# Shaping a nanobody against MtrA

A tyrosine sits on a strand of the target, the DNA-binding response regulator MtrA from an Anaerolineae bacterium, offering a binder both an aromatic ring to lean against and a backbone to pair with. Nearby lie a greasy helical patch and a loop carrying an aspartate. A script tried mutations in a 125-residue nanobody facing this site, always building on the best version so far, the working design. Every structure and effect here was predicted, and no binding measurements were involved.

Target sequence: MSNLTKVLLVDDDPSTRHLFEAVLEYHNIQLMIAGSESEAVECLKETSPDIIVLDIVLPGKDGYKVLKTLRATPQCQCPVIATTAYYTLDSLPEFVQRGFDGYLLKPIHPENLVQYLEGVVGG

Starting nanobody: QVQLVESGGGSVQAGGSLRLSCAASGKTSSIFIIGWFRQAPGKEREGVAALFISIDYPYYADSVKGRFTVSLDNAKNTVYLQMNSLKPEDTALYYCAAATNPFVLRFEEKYMKYWGQGTQVTVSA

Co-folded model of the target and the binder:
């Protein structure tokens, strides 16, 4: 059993937020939600999540630059997962180069979400 | 379901070269990452080089960049590690390992599902 108890979702999409809220509540997993880089950094001041799920298409910000900011934050010693609706096979080399630990494609299927996150946290 | 068999290890003097092979058999279509770990005596096992197969992207540890090259022969389901400019600190038992989780983008021991038995590489001064 993995040590997945706290998730930070950095995503401004209401459908993704509602899905994470419903699924993680059902599994008794704490969810913190940020809609921007600044909100994500503020969440990290309060707690250290077990995993961060980052939408690389955020309003006004390059998701890869947001990753760099999160990695520079002392509280972010956990895996960071890229998520996006705009995925091609060419995107994966960049995810690896930039230091993402994994990825999830939108639309995210609720029945698989916790299993995927646990796989990244625990292996 | 997947078997990994290493070969090509041996002894060589510093500055020399070796090529390791890892033949994969069984349900090889399930492999998304395949590569090489090594373990020197008294040390933890560490990742050396790997290939993210679906995206044809190589990974190298900093200690081997520019000296080692990983490649895949799809027809033979065999991954190779070409090791050049070998140093005594490269002496280790080298293991082939493979991961089957398509959503993981790290080459780390905890994500590997299949392991070979290892092949010894010894580099003398």
């Amino acid at each position: 059993m993995s040590n997945l108890t706290k998730v930070l979702l950095v995503d401004d999409d209401p459908s993704t937020r509602h899905l994470f809220e419903a699924v993680l509540e059902y599994h008794n997993i704490q969810l913190m939600i940020a809609g921007s880089e600044s909100e994500a950094v503020e969440c990290l001041k309060e707690t250290s999540p077990d995993i961060i799920v980052l939408d690389i298409v955020l309003p006004g910000k390059d998701g890869y630059k947001v990753l760099k900011t999160l990695r520079a934050t002392p509280q972010c010693q956990c895996p960071v997962i890229a998520t996006t609706a705009y995925y091609t096979l060419d995107s994966l080399p960049e995810f690896v180069q930039r230091g993402f630990d994994g990825y999830l494609l939108k639309p995210i299927h609720p029945e698989n979400l916790v299993q995927y996150l646990e796989g990244v946290v625990g292996g | 379901q997947v078997q990994l068999v290493e070969s090509g290890g041996g002894s060589v003097q510093a500055g020399g070269s070796l090529r390791l092979s890892c033949a994969a058999s069984g349900k090889t279509s399930s492999i998304f990452i395949i590569g090489w770990f090594r373990q020197a005596p008294g040390k933890e096992r560490e990742g050396v080089a790997a290939l993210f197969i679906s995206i044809d992207y190589p990974y190298y540890a900093d200690s081997v960049k520019g000296r080692f090259t990983v490649s895949l022969d799809n027809a033979k389901n065999t991954v190779y590690l070409q090791m050049n400019s070998l140093k005594p600190e490269d002496t280790a038992l080298y293991y082939c390992a493979a991961a089957t989780n398509p959503f993981v983008l790290r080459f780390e021991e905890k994500y590997m599902k299949y392991w070979g038995q290892g092949t010894q590489v010894t580099v003398s001064a």

Residues are numbered sequentially along each chain, without an antibody numbering scheme. In the starting model, the binder's CDR2 covered the target's helical L92, P93, V96 and Q97, while CDR3 ran past target D101 and Y103 and reached V120.

## Round 1: V104K/R106N

The model said V104K/R106N greatly weakened the interface. Binder R106 had formed a salt bridge with target D101 and a hydrogen bond to the backbone of G99, while V104 only grazed the target. The variant had no reliable pose. Asparagine is too short and neutral to replace that bridge, though the new lysine may also have contributed.

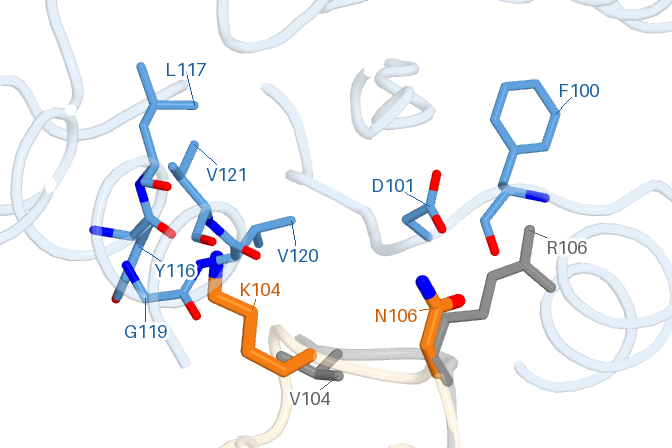
V104K and R106N near target F100, D101 and V120, with old side chains in gray, new ones in orange and target residues in blue. Throughout, dashed lines are the polar contacts of just the one model drawn; the text counts only contacts that most of the models share.

## Round 2: I55R/L105W

Following I55R/L105W, the binder was predicted to hold the target far less tightly. Binder I55 had rested on target L92 and P93, and L105 had nestled among F95, V96, G102 and Y103. No convincing arrangement replaced these contacts. A charge on the greasy patch and a bulky ring in the leucine's niche were both plausible causes.

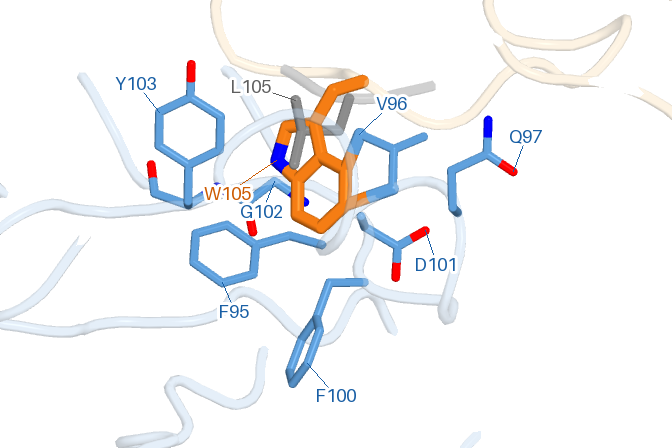
L105W among target F95, V96, G102 and Y103.

## Round 3: Y57K/R106M

For the Y57K/R106M variant, computed binding strength shrank sharply. Binder Y57 had lain across target P93, V96 and Q97. Lysine lacks its flat face, and methionine keeps much of arginine's reach without the charge that paired with target D101. Either loss could explain why the model found no dependable pose.

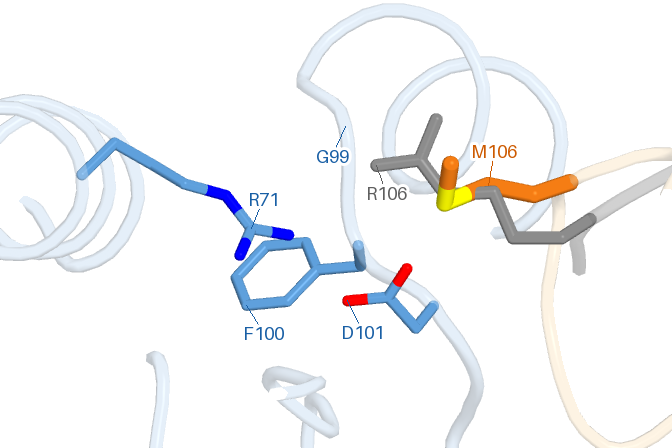
R106M beside target R71, G99 and D101.

## Round 4: Y57G/F103P

Introducing Y57G/F103P brought a steep decline in predicted binding, and the pose became uncertain. Binder F103 had touched target Y103 and Y116 and made a backbone-to-backbone hydrogen bond with that tyrosine at 103. Proline has neither an aromatic ring nor a backbone NH, while glycine at 57 removed the other side chain entirely.

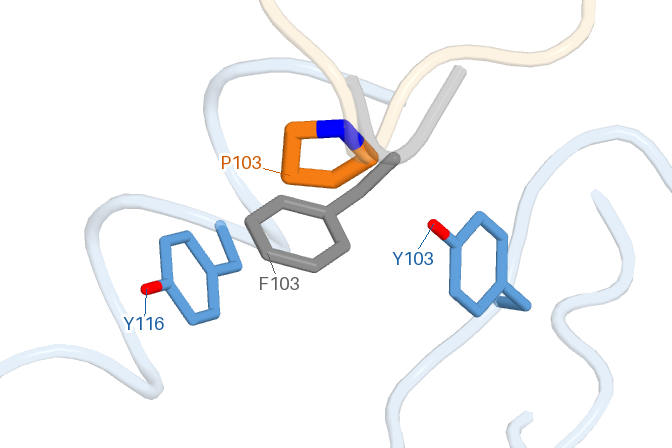
F103P next to target Y103 and Y116.

## Round 5: Y57T/V104K

With Y57T/V104K, the binder appeared in the model to bind far less tightly, with no settled placement. Threonine was probably too small to cover target P93 and V96 as tyrosine had. V104K again came with a partner, so its own effect stayed unknown.

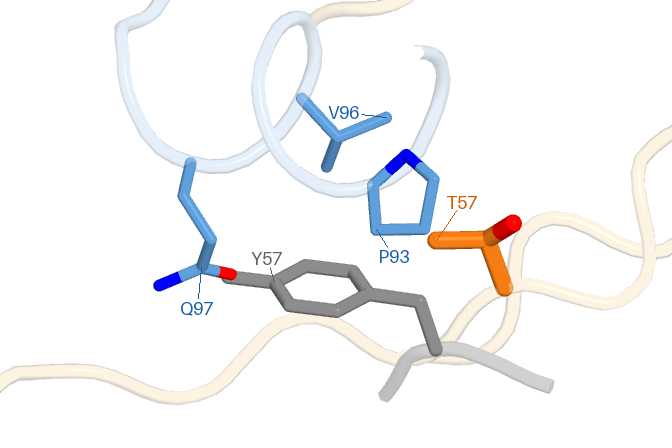
Y57T beside target P93, V96 and Q97.

## Round 6: P102I/F103M

Predicted engagement of the target by the P102I/F103M variant waned, though less than in earlier rounds. Binder P102 had hydrogen-bonded through its backbone to target Y103, with F103 alongside. The new pose was unreliable. Both replacements were hydrophobic, suggesting that the proline's rigidity or the ring's shape mattered beyond greasiness.

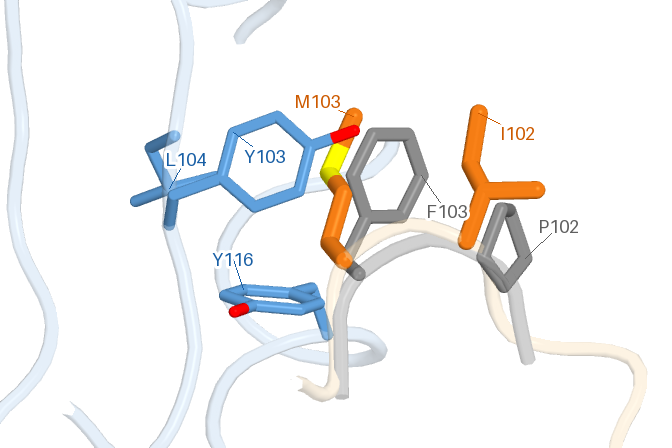
P102I and F103M near target Y103, L104 and Y116.

## Round 7: Y57L/Y111L

The model said Y57L/Y111L badly weakened the interface and could not place the variant with confidence. Binder Y111 had lain against target V120 and G123 and hydrogen-bonded to the V120 backbone. Leucine offers neither a broad ring nor a hydroxyl, which could have mattered at either position.

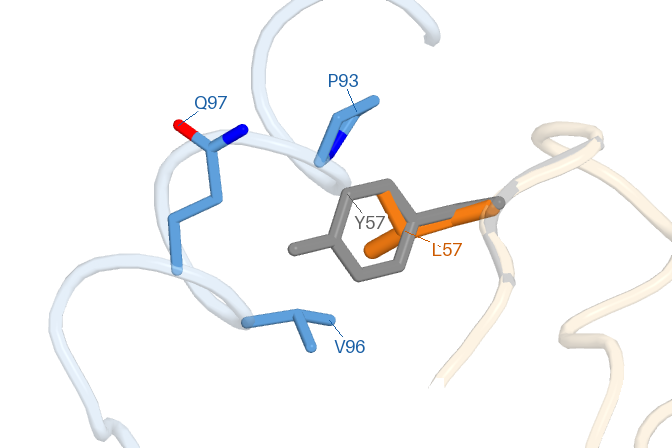
Y57L facing target P93, V96 and Q97.

## Round 8: Y57R

Following Y57R, the binder was expected to bind much less tightly. This mutation alone was enough to leave the pose unresolved. Lysine, glycine, threonine, leucine and now arginine had all appeared at 57 in poorer variants, consistent with target P93 and V96 favoring an aromatic face.

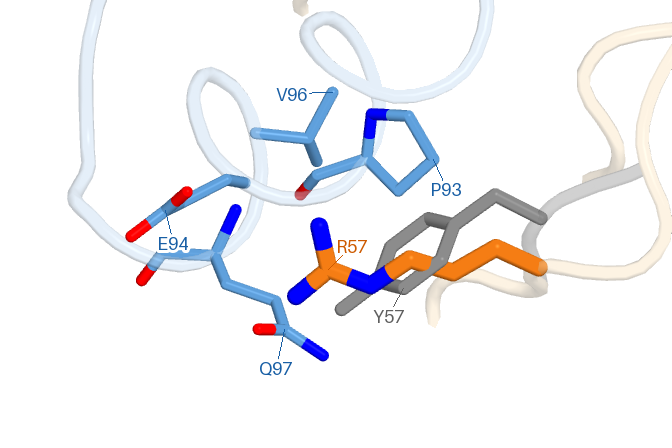
Y57R near target P93, E94, V96 and Q97.

## Round 9: E108A

For the E108A variant, predicted binding strength grew, and it became the working design. Neither glutamate nor alanine at this CDR3 position touched the target steadily, but contacts shifted elsewhere. Binder N101 gained hydrogen bonds to the backbones of target G119 and G123. Binder F103 lost its contact and backbone pairing with target Y103, and K110 lost a hydrogen bond to the V121 backbone. The loop may have resettled, but these exchanges did not clearly explain the gain.

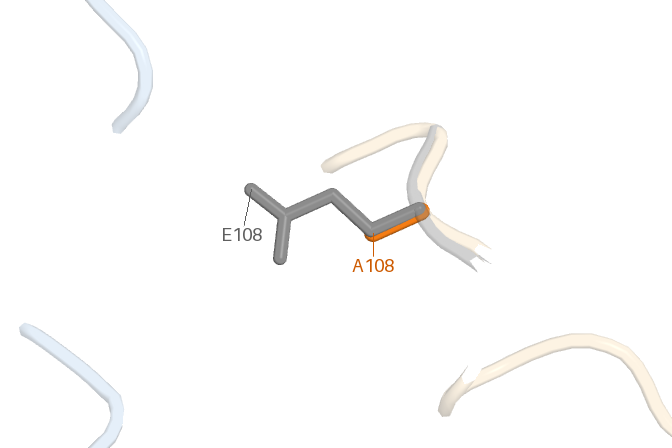
E108A, with no target residue close enough to be drawn.

## Round 10: R106E

Introducing R106E into the new working design gave a large drop in predicted binding and no trustworthy pose. The binder's arginine had bridged to target D101 despite the like charge of target R71 nearby. Glutamate might have suited R71, but it would repel D101. Asparagine, methionine and glutamate all lack the positive charge, pointing to the salt bridge as the more important interaction.

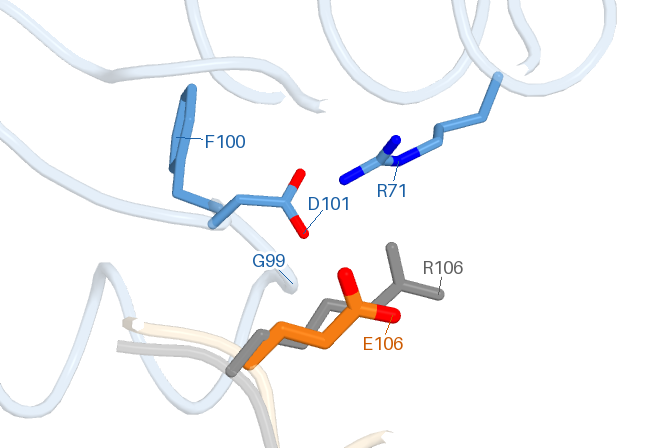
R106E beside target R71, G99 and D101.

## Round 11: I55S/N101Y

With I55S/N101Y, the binder appeared to bind far less tightly in the prediction, and its position was uncertain. Serine offered little to replace binder I55's hydrophobic contact with target L92. Tyrosine may also have been too large where binder N101 had bonded to target G119 and G123.

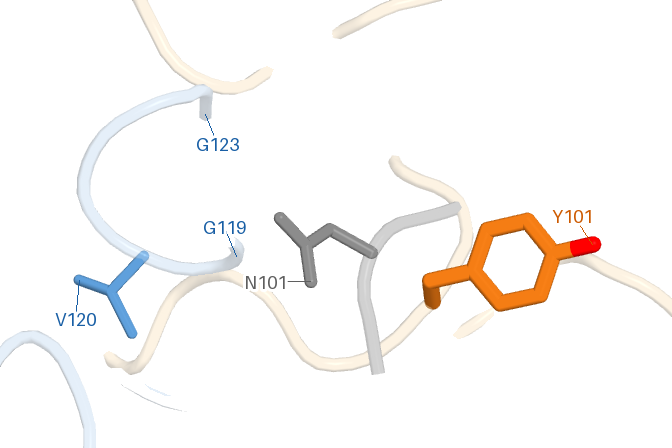
N101Y near target G119, V120 and G123.

## Round 12: F52Y/I55F

Modelled engagement by the F52Y/I55F variant intensified, and both mutations joined E108A in the working design. Binder Y52 touched target V96 just as phenylalanine had. At 55, isoleucine had by now reached only L92, whereas phenylalanine spread over L92, P93 and V96. Wider hydrophobic coverage was a reasonable explanation, and fitted the poorer variants carrying arginine or serine here, but neither mutation was tested alone.

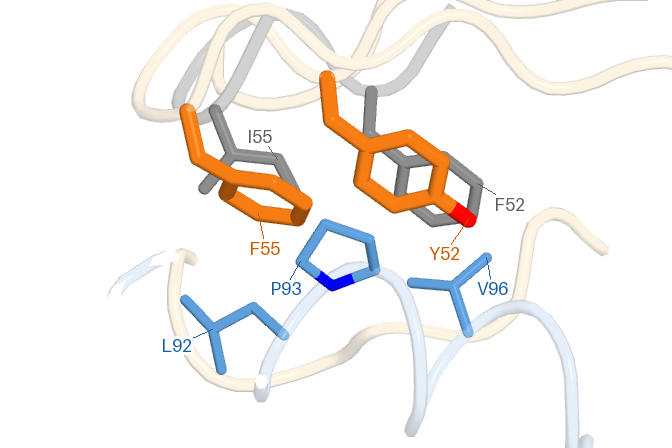
F52Y and I55F against target L92, P93 and V96.

## Round 13: Y52H/Y111F

The model said Y52H/Y111F severely weakened the interface, leaving no credible pose. Histidine put a smaller, more polar ring against target V96. Phenylalanine kept the ring at binder 111 but dropped the hydroxyl, the likely donor to the target's V120 backbone. Their contributions could not be separated.

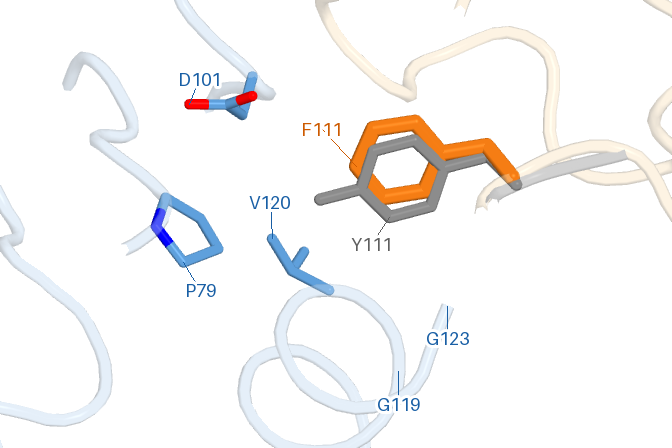
Y111F near target G119, V120 and G123.

## Round 14: L105Y/Y111H

Following L105Y/Y111H, the binder was predicted to bind much less tightly and could not be placed reliably. Like tryptophan earlier, tyrosine may have crowded binder L105's niche beside target F95 and V96. Histidine at 111 can donate a hydrogen bond, but perhaps fell short of the V120 backbone.

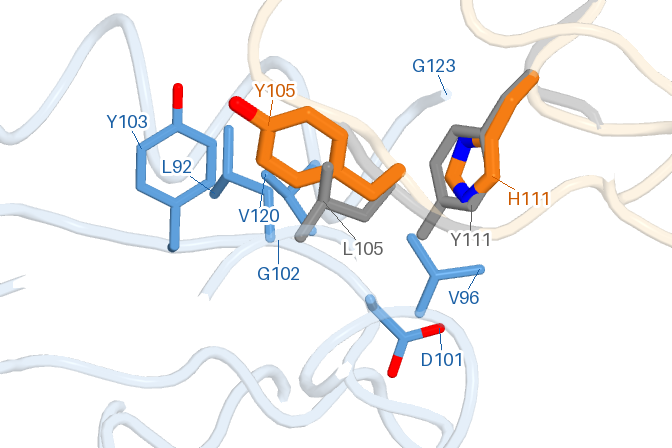
L105Y and Y111H with target V96, Y103, V120 and G123.

## Round 15: A99G/F103Y

For the A99G/F103Y variant, computed binding strength grew, and both mutations were carried forward. Binder 99 had no steady target contact before or after. The binder's new Y103 kept the contact and backbone hydrogen bond that F103 had with target Y116, and recovered the contact and backbone pairing with target Y103. Binder R106 gained a backbone bond to target D101, while Y57 lost a hydrogen bond to Q97. CDR3 seemed better seated, whether through the tyrosine, the glycine's flexibility or both.

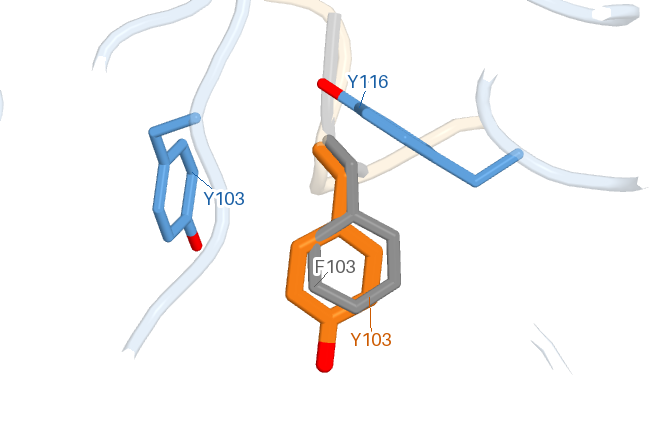
The binder's F103Y beside target Y103 and Y116.

## Round 16: T100D/N101D

Introducing T100D/N101D produced a decline in predicted binding, so the working design stood. Binder N101 had by now lost its steady target contacts, and neither T100 nor the new aspartates had any. Adjacent negative charges may have disturbed the loop, but the contacts offered no explanation.

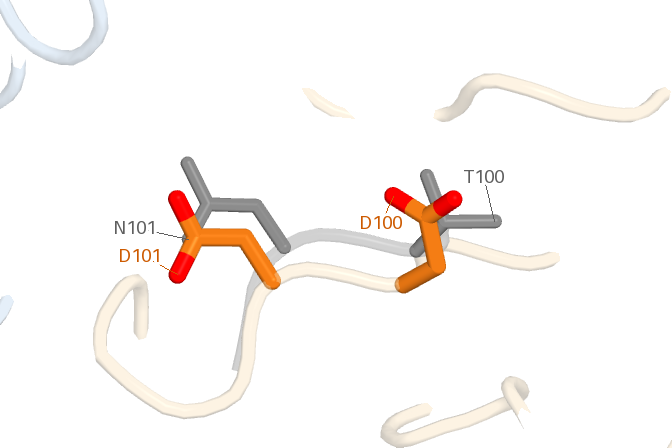
T100D and N101D, with no target residue near enough to be drawn.

## What MtrA wants from a binder

The best design came from round 15 and carried F52Y/I55F/A99G/F103Y/E108A. It had a confidently modelled interface and was predicted to bind far better than the starting nanobody.

Final nanobody: QVQLVESGGGSVQAGGSLRLSCAASGKTSSIFIIGWFRQAPGKEREGVAALYISFDYPYYADSVKGRFTVSLDNAKNTVYLQMNSLKPEDTALYYCAAGTNPYVLRFAEKYMKYWGQGTQVTVSA

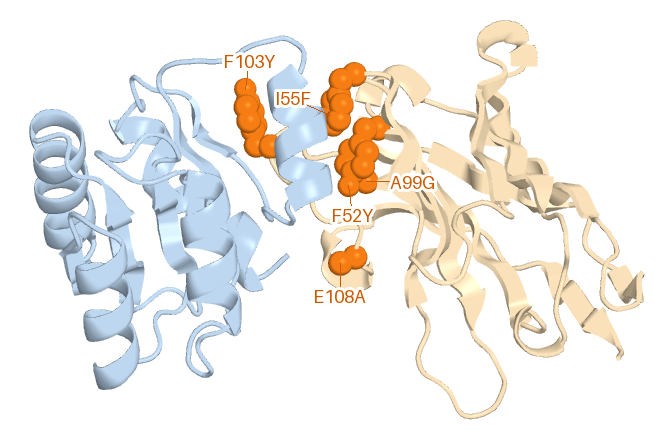
The final complex, with the target in pale blue, the binder in pale orange and side chains that differ from the start as orange spheres.

The predictions favor aromatic cover for the target's L92, P93 and V96, supplied by binder Y52, F55 and Y57. In CDR3, they favor tyrosine at 103 against target Y103 and Y116, a compact leucine at 105 beside F95 and V96, and arginine at 106 to pair with D101, all supported by backbone hydrogen bonds. Binder K110 and Y111 complete the interface by bonding to the backbones of target V121 and V120. Away from direct contact, alanine is preferred to glutamate at binder 108.

The clearest things to avoid are arginine at binder 57 and glutamate at 106, each tested alone. On the weaker evidence of paired mutations, the predictions also disfavor small or charged side chains on the helical patch, bulky rings at 105, losing the ring at 103, replacing Y111, and aspartates at both 100 and 101.